User: The target is an HTH arsR-type domain-containing protein.

Target sequence: MMSAMRAFKHPLPAELTLERLLYALSDPVRLEIVRCLSSVAEATCGELDGGRPKSSMSHHFRVLRDAGLVHTRNIGTTHMNSLRTDELDIRFPGLLRCILSQD

Starting nanobody, numbered sequentially like the target: EVQLVESGGGLVQPGGSLTLSCAASGFTSSDYTMAWYRQAPGKKRELVAGITSRGRAKYMDSVKGRFTISRDNAKNSVYLQMNSLRAEDTAVYYCATAGYGSFSPLKNQRFVLLWGQGTLVTVSS

All structures and outcomes here are computed predictions, with no measured binding data behind them.

The first step changes the binder's S to Y at position 53 in CDR2 and P to T at position 105 in CDR3. S53 only grazes target S101, and P105 brushes target R35, C36 and S39. True or false: this variant is predicted to outperform the starting design.

Advisor: False, it is predicted to underperform. It has no reliable modelled pose, so contacts cannot explain the loss, and neither mutation can be blamed individually. The starting sequence remains the working design.

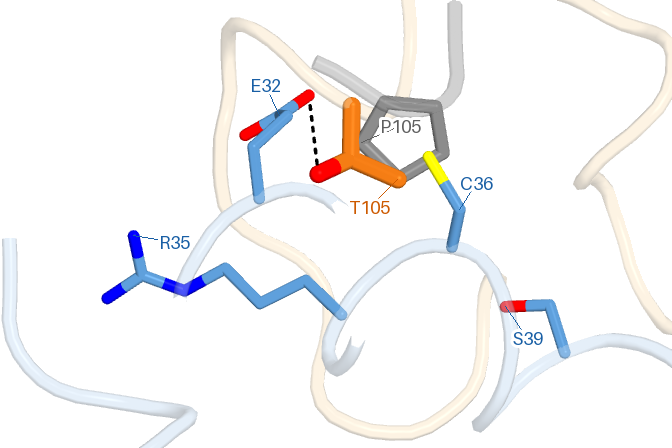
P to T at position 105, with the old side chain gray, the new one orange, and target E32, R35, C36 and S39 blue. Throughout, dashed lines are the polar contacts of just the one model drawn; the text goes by what most predictions agree on, which may be fewer bonds.

User: Binder T52 in CDR2 rests against target D103 and hydrogen-bonds to it. With T to R at position 52, is predicted binding tighter or looser?

Advisor: Looser, so T52 stays. The variant's placement is uncertain. Although arginine complements aspartate in charge, it may be too long for a spot where a short hydroxyl side chain already reaches.

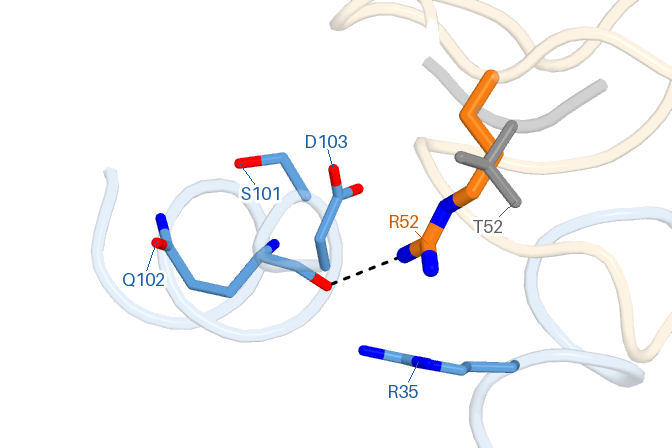
T to R at position 52, with target R35, S101, Q102 and D103.

User: Binder F111 in CDR3 nestles among target C36, V40, A43, E47 and L48, and its backbone hydrogen-bonds to target S39. Describe the change in predicted affinity from F to D at position 111.

Advisor: Predicted affinity falls steeply, and the mutation is dropped. No dependable pose emerges, but replacing a large ring with a small charged group probably leaves this mostly nonpolar patch unfilled.

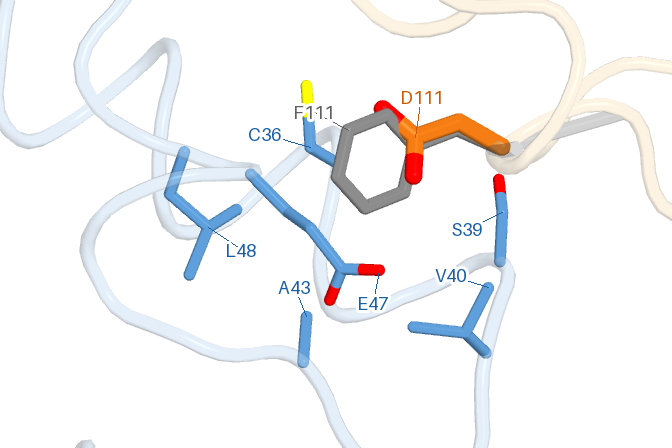
F to D at position 111, laid onto the earlier design's pose, with target C36, S39, V40, A43, E47 and L48.

User: Next is L to N at position 113, in CDR3, where the leucine hardly reaches target S39. True or false: this is expected to outperform the working design.

Advisor: True, it is expected to bind better, and it becomes the working design. N113 hydrogen-bonds to the backbone of target S39, which leucine's side chain cannot do. Elsewhere, binder D31 gains a salt bridge with target R97 and binder P105 settles against target R35 and C36, while binder R110 loses contact with target V40. The new hydrogen bond plausibly helps seat the loop.

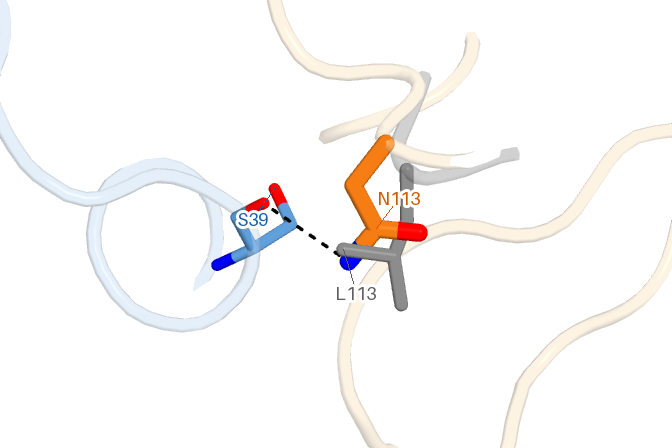
L to N at position 113, with target S39.

User: Binder R110 in CDR3 lies against target E47, forms a salt bridge with it, and hydrogen-bonds to the backbone of target E42. Does R to Y at position 110 tighten or loosen modelled binding?

Advisor: Neither; modelled binding is about the same, so R110 stays. Tyrosine keeps the backbone bond and lies across target V40, A43 and E47. Binder N108 gains a hydrogen bond to the backbone of target E47, while binder P105 slips off target R35. The added contacts may offset the lost salt bridge.

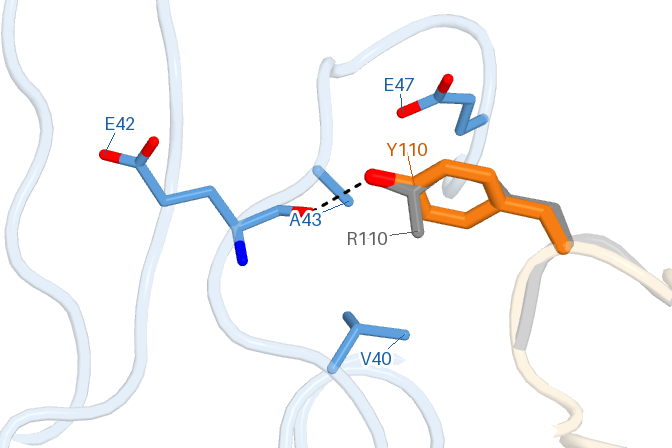
R to Y at position 110, with target V40, E42, A43 and E47.

User: Binder Y100 in CDR3 leans on target S38, R97 and L100. Describe the predicted effect of Y to W at position 100.

Advisor: Predicted affinity holds steady, and Y100 is retained. Tryptophan still meets target R97 and L100 but trades S38 for L96, and binder P105 loses its contact with target R35. Either aromatic ring seems able to cover this surface.

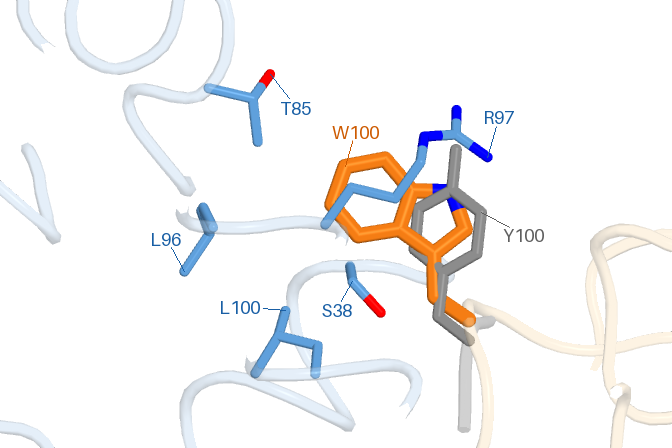
Y to W at position 100, with target S38, T85, L96, R97 and L100.

User: Binder P105 now sits against target R35 and C36. True or false: P to E at position 105 would improve predicted binding.

Advisor: False, predicted binding weakens, so proline stays. Glutamate touches target C36 but forms no salt bridge with R35. Binder S102 also loses target R35, though binder Y100 gains target S101. Proline's compact, rigid ring may hold the loop against this helix better than a flexible, charged chain.

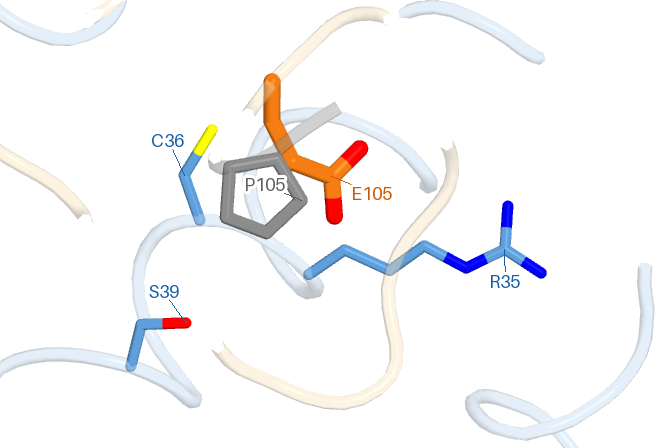
P to E at position 105, with target R35, C36 and S39.

User: Consider R to N at position 110, replacing the arginine that pairs with target E47 and bonds to the backbone of target E42. Is the variant expected to bind more tightly or more loosely?

Advisor: Far more loosely, by prediction, and it is set aside. No trustworthy pose is available. Since tyrosine is tolerated, lost charge alone is an unlikely cause; asparagine is probably too short to span this surface.

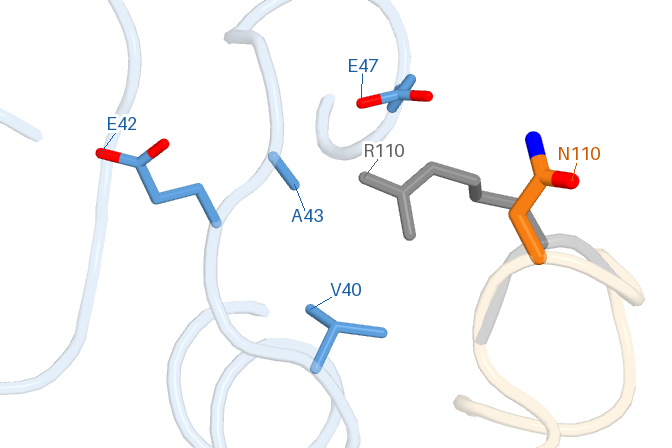
R to N at position 110, with target V40, E42, A43 and E47.

User: Binder S102 in CDR3 rests on target R35. What happens to predicted affinity with S to R at position 102?

Advisor: It holds steady, leaving the working design unchanged. The arginine contacts target R35 and D103, but brings its positive charge close to that of R35. Extra contact and repulsion may roughly cancel.

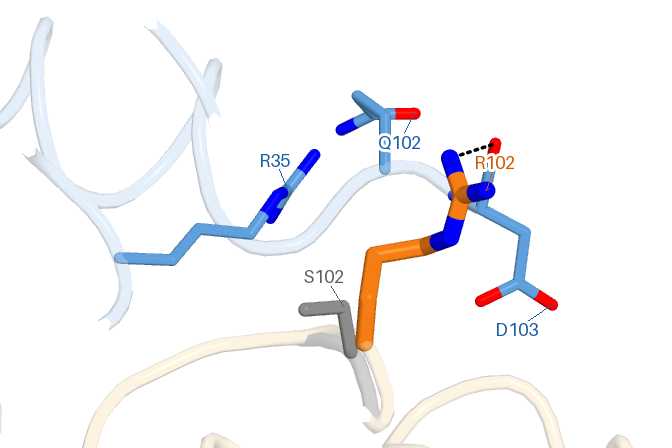
S to R at position 102, with target R35, Q102 and D103.

User: This step combines T to R at position 52 with G to Y at position 101, in CDR3. The threonine touches and hydrogen-bonds to target D103; the glycine skims target R35 and L100 through D103. True or false: the pair is predicted to beat the working design.

Advisor: False, it is predicted to do worse, and neither mutation is kept. Y101 lies against target R35, but R52 scarcely reaches target D103. Binder R54 loses its hydrogen bond to target Q102, and binder P105 leaves target R35. Arginine at 52 is unfavorable alone in the starting design, so it may contribute here; the tyrosine's own effect is unresolved.

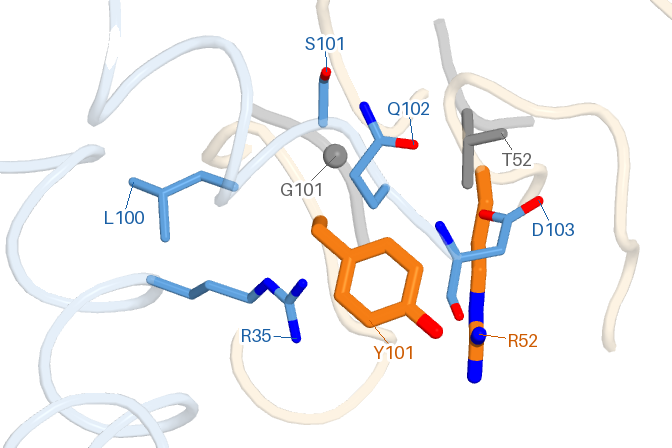
G to Y at position 101 and T to R at position 52, with target R35, L100, S101, Q102 and D103.

User: What about T to S at position 52, where threonine both touches and bonds to target D103? Is computed binding tighter or looser?

Advisor: Neither; computed binding is about equal, and T52 stays. Serine gives up the packing but preserves the hydrogen bond, suggesting that the hydroxyl matters more than threonine's methyl group.

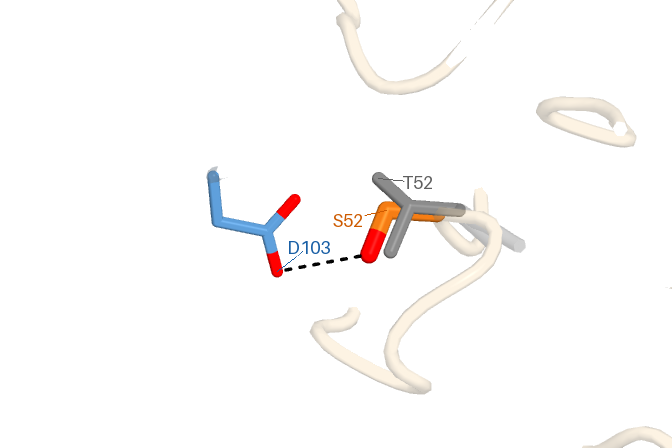
T to S at position 52, with target D103.

User: Describe the change in predicted affinity from F to L at position 111, whose ring contacts target C36, V40, A43, E47 and L48.

Advisor: Predicted affinity falls sharply, so F111 remains. Leucine keeps target C36 and V40 and the backbone bond to S39, but misses A43, E47 and L48. Binder R110 loses its bond to target E42, and binder P105 its contact with target R35. Hydrophobicity apparently is not enough without the ring's reach.

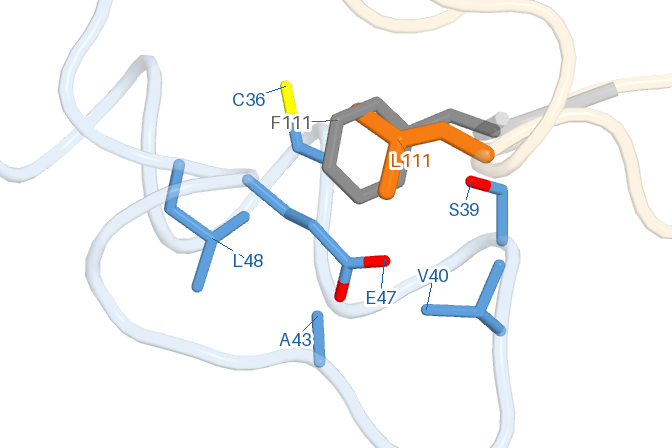
F to L at position 111, with target C36, S39, V40, A43, E47 and L48.

User: Now take R to Y at position 54, in CDR2, with Y to D at position 100. R54 hydrogen-bonds to target Q102 and touches D103, while Y100 covers target S38, R97 and L100. True or false: this variant would come out ahead in prediction.

Advisor: False, it is predicted to fall far behind and is discarded. Y54 touches and hydrogen-bonds to target S101 and Q102. D100 contacts target R35 and L100, forming a salt bridge with R35, and binder S104 also gains that arginine. However, binder T52 loses its bond to target D103, and binder P105 leaves target R35 and C36. The new polar contacts may not repay these losses and the missing ring at 100, though neither mutation is isolated.

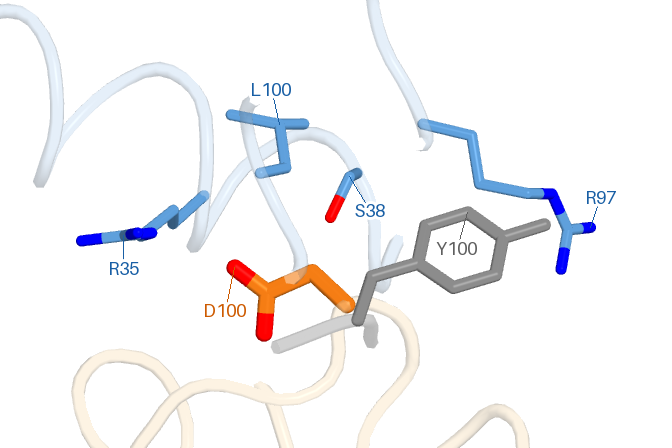
Y to D at position 100, with target R35, S38, R97 and L100.

User: With S to Y at position 102, where serine touches target R35, is predicted binding stronger or weaker?

Advisor: Neither; it is predicted to bind about as well, and the mutation is not adopted. Tyrosine likewise rests on target R35, so its extra bulk seems to add nothing useful.

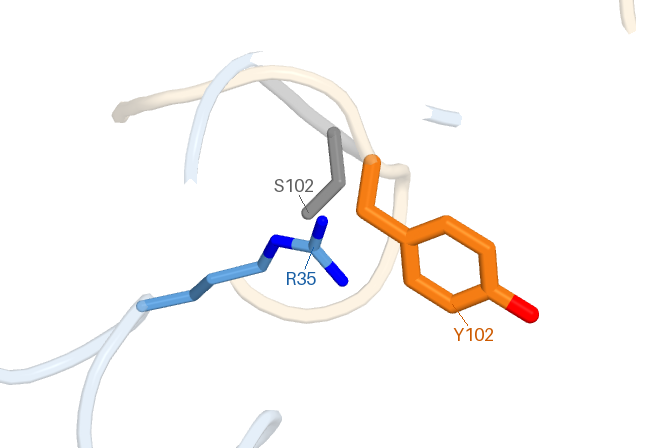
S to Y at position 102, with target R35.

User: Describe the predicted effect of F to I at position 111, in the patch formed by target C36, V40, A43, E47 and L48.

Advisor: Predicted affinity drops heavily, and phenylalanine stays. The variant cannot be placed with confidence. Like leucine, isoleucine probably lacks the broad, flat shape this patch accommodates.

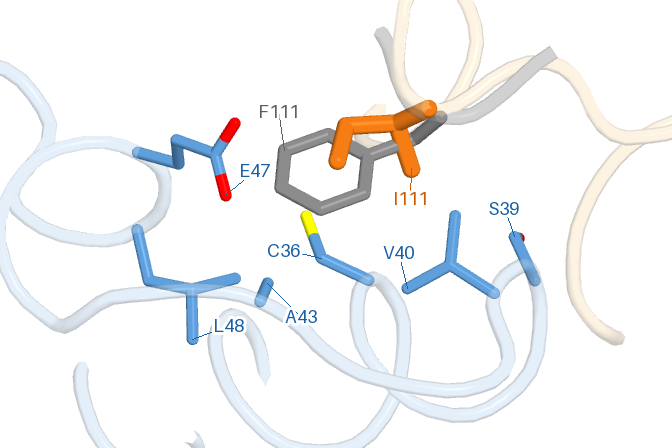
F to I at position 111, with target C36, S39, V40, A43, E47 and L48.

User: This step pairs G to L at position 99, in CDR3, with F to V at position 111. The glycine lightly brushes target S38 and S39, and the phenylalanine fills that same patch. True or false: the variant is expected to outperform the working design.

Advisor: False, it is expected to bind far worse, and both mutations are dropped. There is no reliable pose. The other replacements at 111 suggest that valine could account for the loss, leaving the effect of L99 unknown.

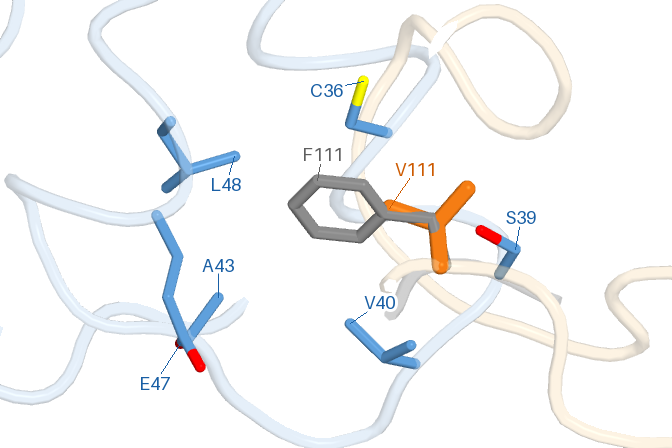
F to V at position 111, laid onto the earlier design's pose, with target C36, S39, V40, A43, E47 and L48.

User: S to G at position 102 replaces the serine lying against target R35. Does the modelled variant bind more tightly or more loosely?

Advisor: More tightly, by prediction, so G102 joins N113 in the working design. Glycine only grazes target R35 and L100, and contacts do not explain the gain. Since serine, arginine and tyrosine perform alike, glycine may allow a backbone shape less accessible to all three.

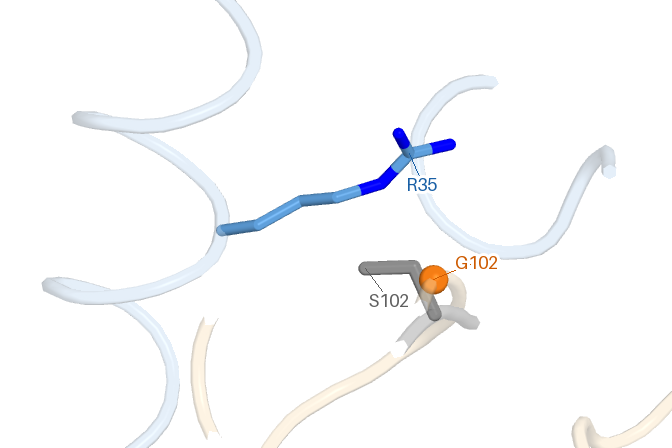
S to G at position 102, with target R35.

User: Next come T to S at position 52 and R to Y at position 110 together. T52 touches and bonds to target D103; R110 pairs with target E47 and bonds to the backbone of target E42. How does predicted affinity change?

Advisor: Predicted affinity rises, and both mutations enter the working design. Both hydrogen bonds persist, and Y110 spreads over target V40, A43 and E47. Target R35 gains a hydrogen bond from the backbone of binder G101 and contact with binder S104. Binder N108 bonds to the backbone of target E47, while binder R56 loses a salt bridge with target D103. Each mutation alone ties when position 102 is serine, so the gain may depend on their combination or on G102.

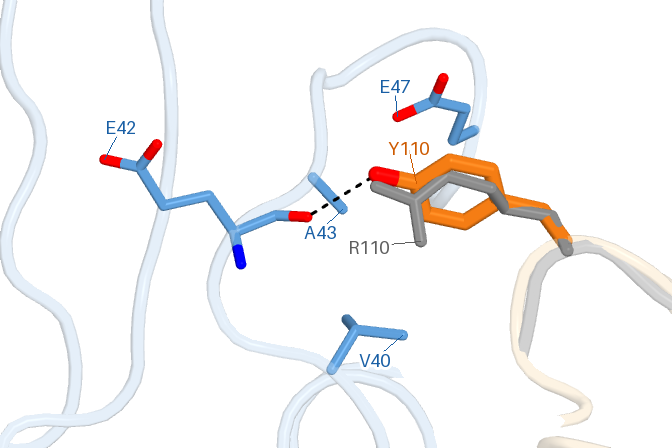
R to Y at position 110, with target V40, E42, A43 and E47.

User: Take P to N at position 105 with N to F at position 113. P105 sits on target R35 and C36, and N113 bonds to the backbone of target S39. True or false: this is predicted to outperform the working design.

Advisor: False, it is predicted to underperform by a wide margin, and neither mutation is kept. No convincing pose emerges. Losing proline's rigidity or the hydrogen-bonding amide at 113 could unseat the loop, but their effects cannot be separated.

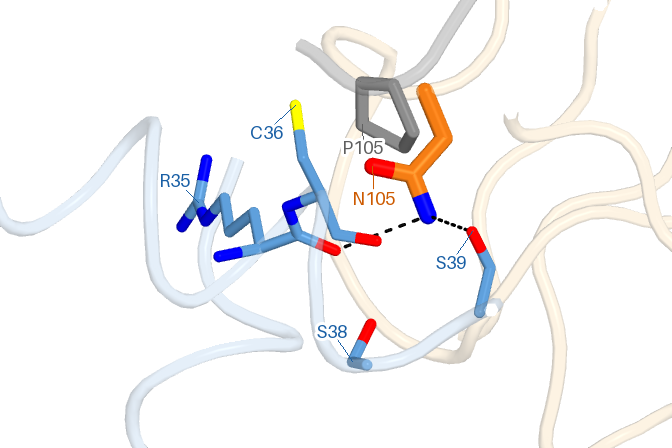
P to N at position 105, with target R35, C36, S38 and S39.

User: Which design is best overall, and what does this target want from a binder?

Advisor: The best carries T to S at position 52, S to G at position 102, R to Y at position 110 and L to N at position 113. It is predicted to bind far better than the start, with a confidently modelled interface.

Its sequence: EVQLVESGGGLVQPGGSLTLSCAASGFTSSDYTMAWYRQAPGKKRELVAGISSRGRAKYMDSVKGRFTISRDNAKNSVYLQMNSLRAEDTAVYYCATAGYGGFSPLKNQYFVNLWGQGTLVTVSS

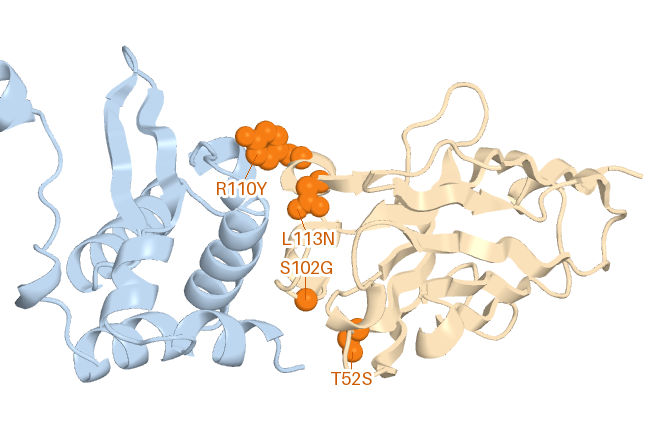
The whole final complex, with the target pale blue, the binder pale orange, and side chains that differ from the start as orange spheres.

The predictions favor an interface carried mainly by CDR3. The clearest preference is phenylalanine at binder position 111, against target C36, V40, A43, E47 and L48. Beside it, position 110 suits a long side chain, tyrosine or arginine, that reaches the backbone of target E42, and 113 suits asparagine, bonding to the backbone of target S39. They also favor an aromatic ring at 100 against target R97 and L100, glycine at 102, and proline at 105 against target R35 and C36. In CDR2, a small hydroxyl side chain at 52 suits target D103.

The predictions argue against aliphatic or acidic replacements at 111, asparagine at 110, arginine at 52 and glutamate at 105. On this surface, they reward shape and well-placed hydrogen bonds more than simply adding a charge opposite to a nearby target residue.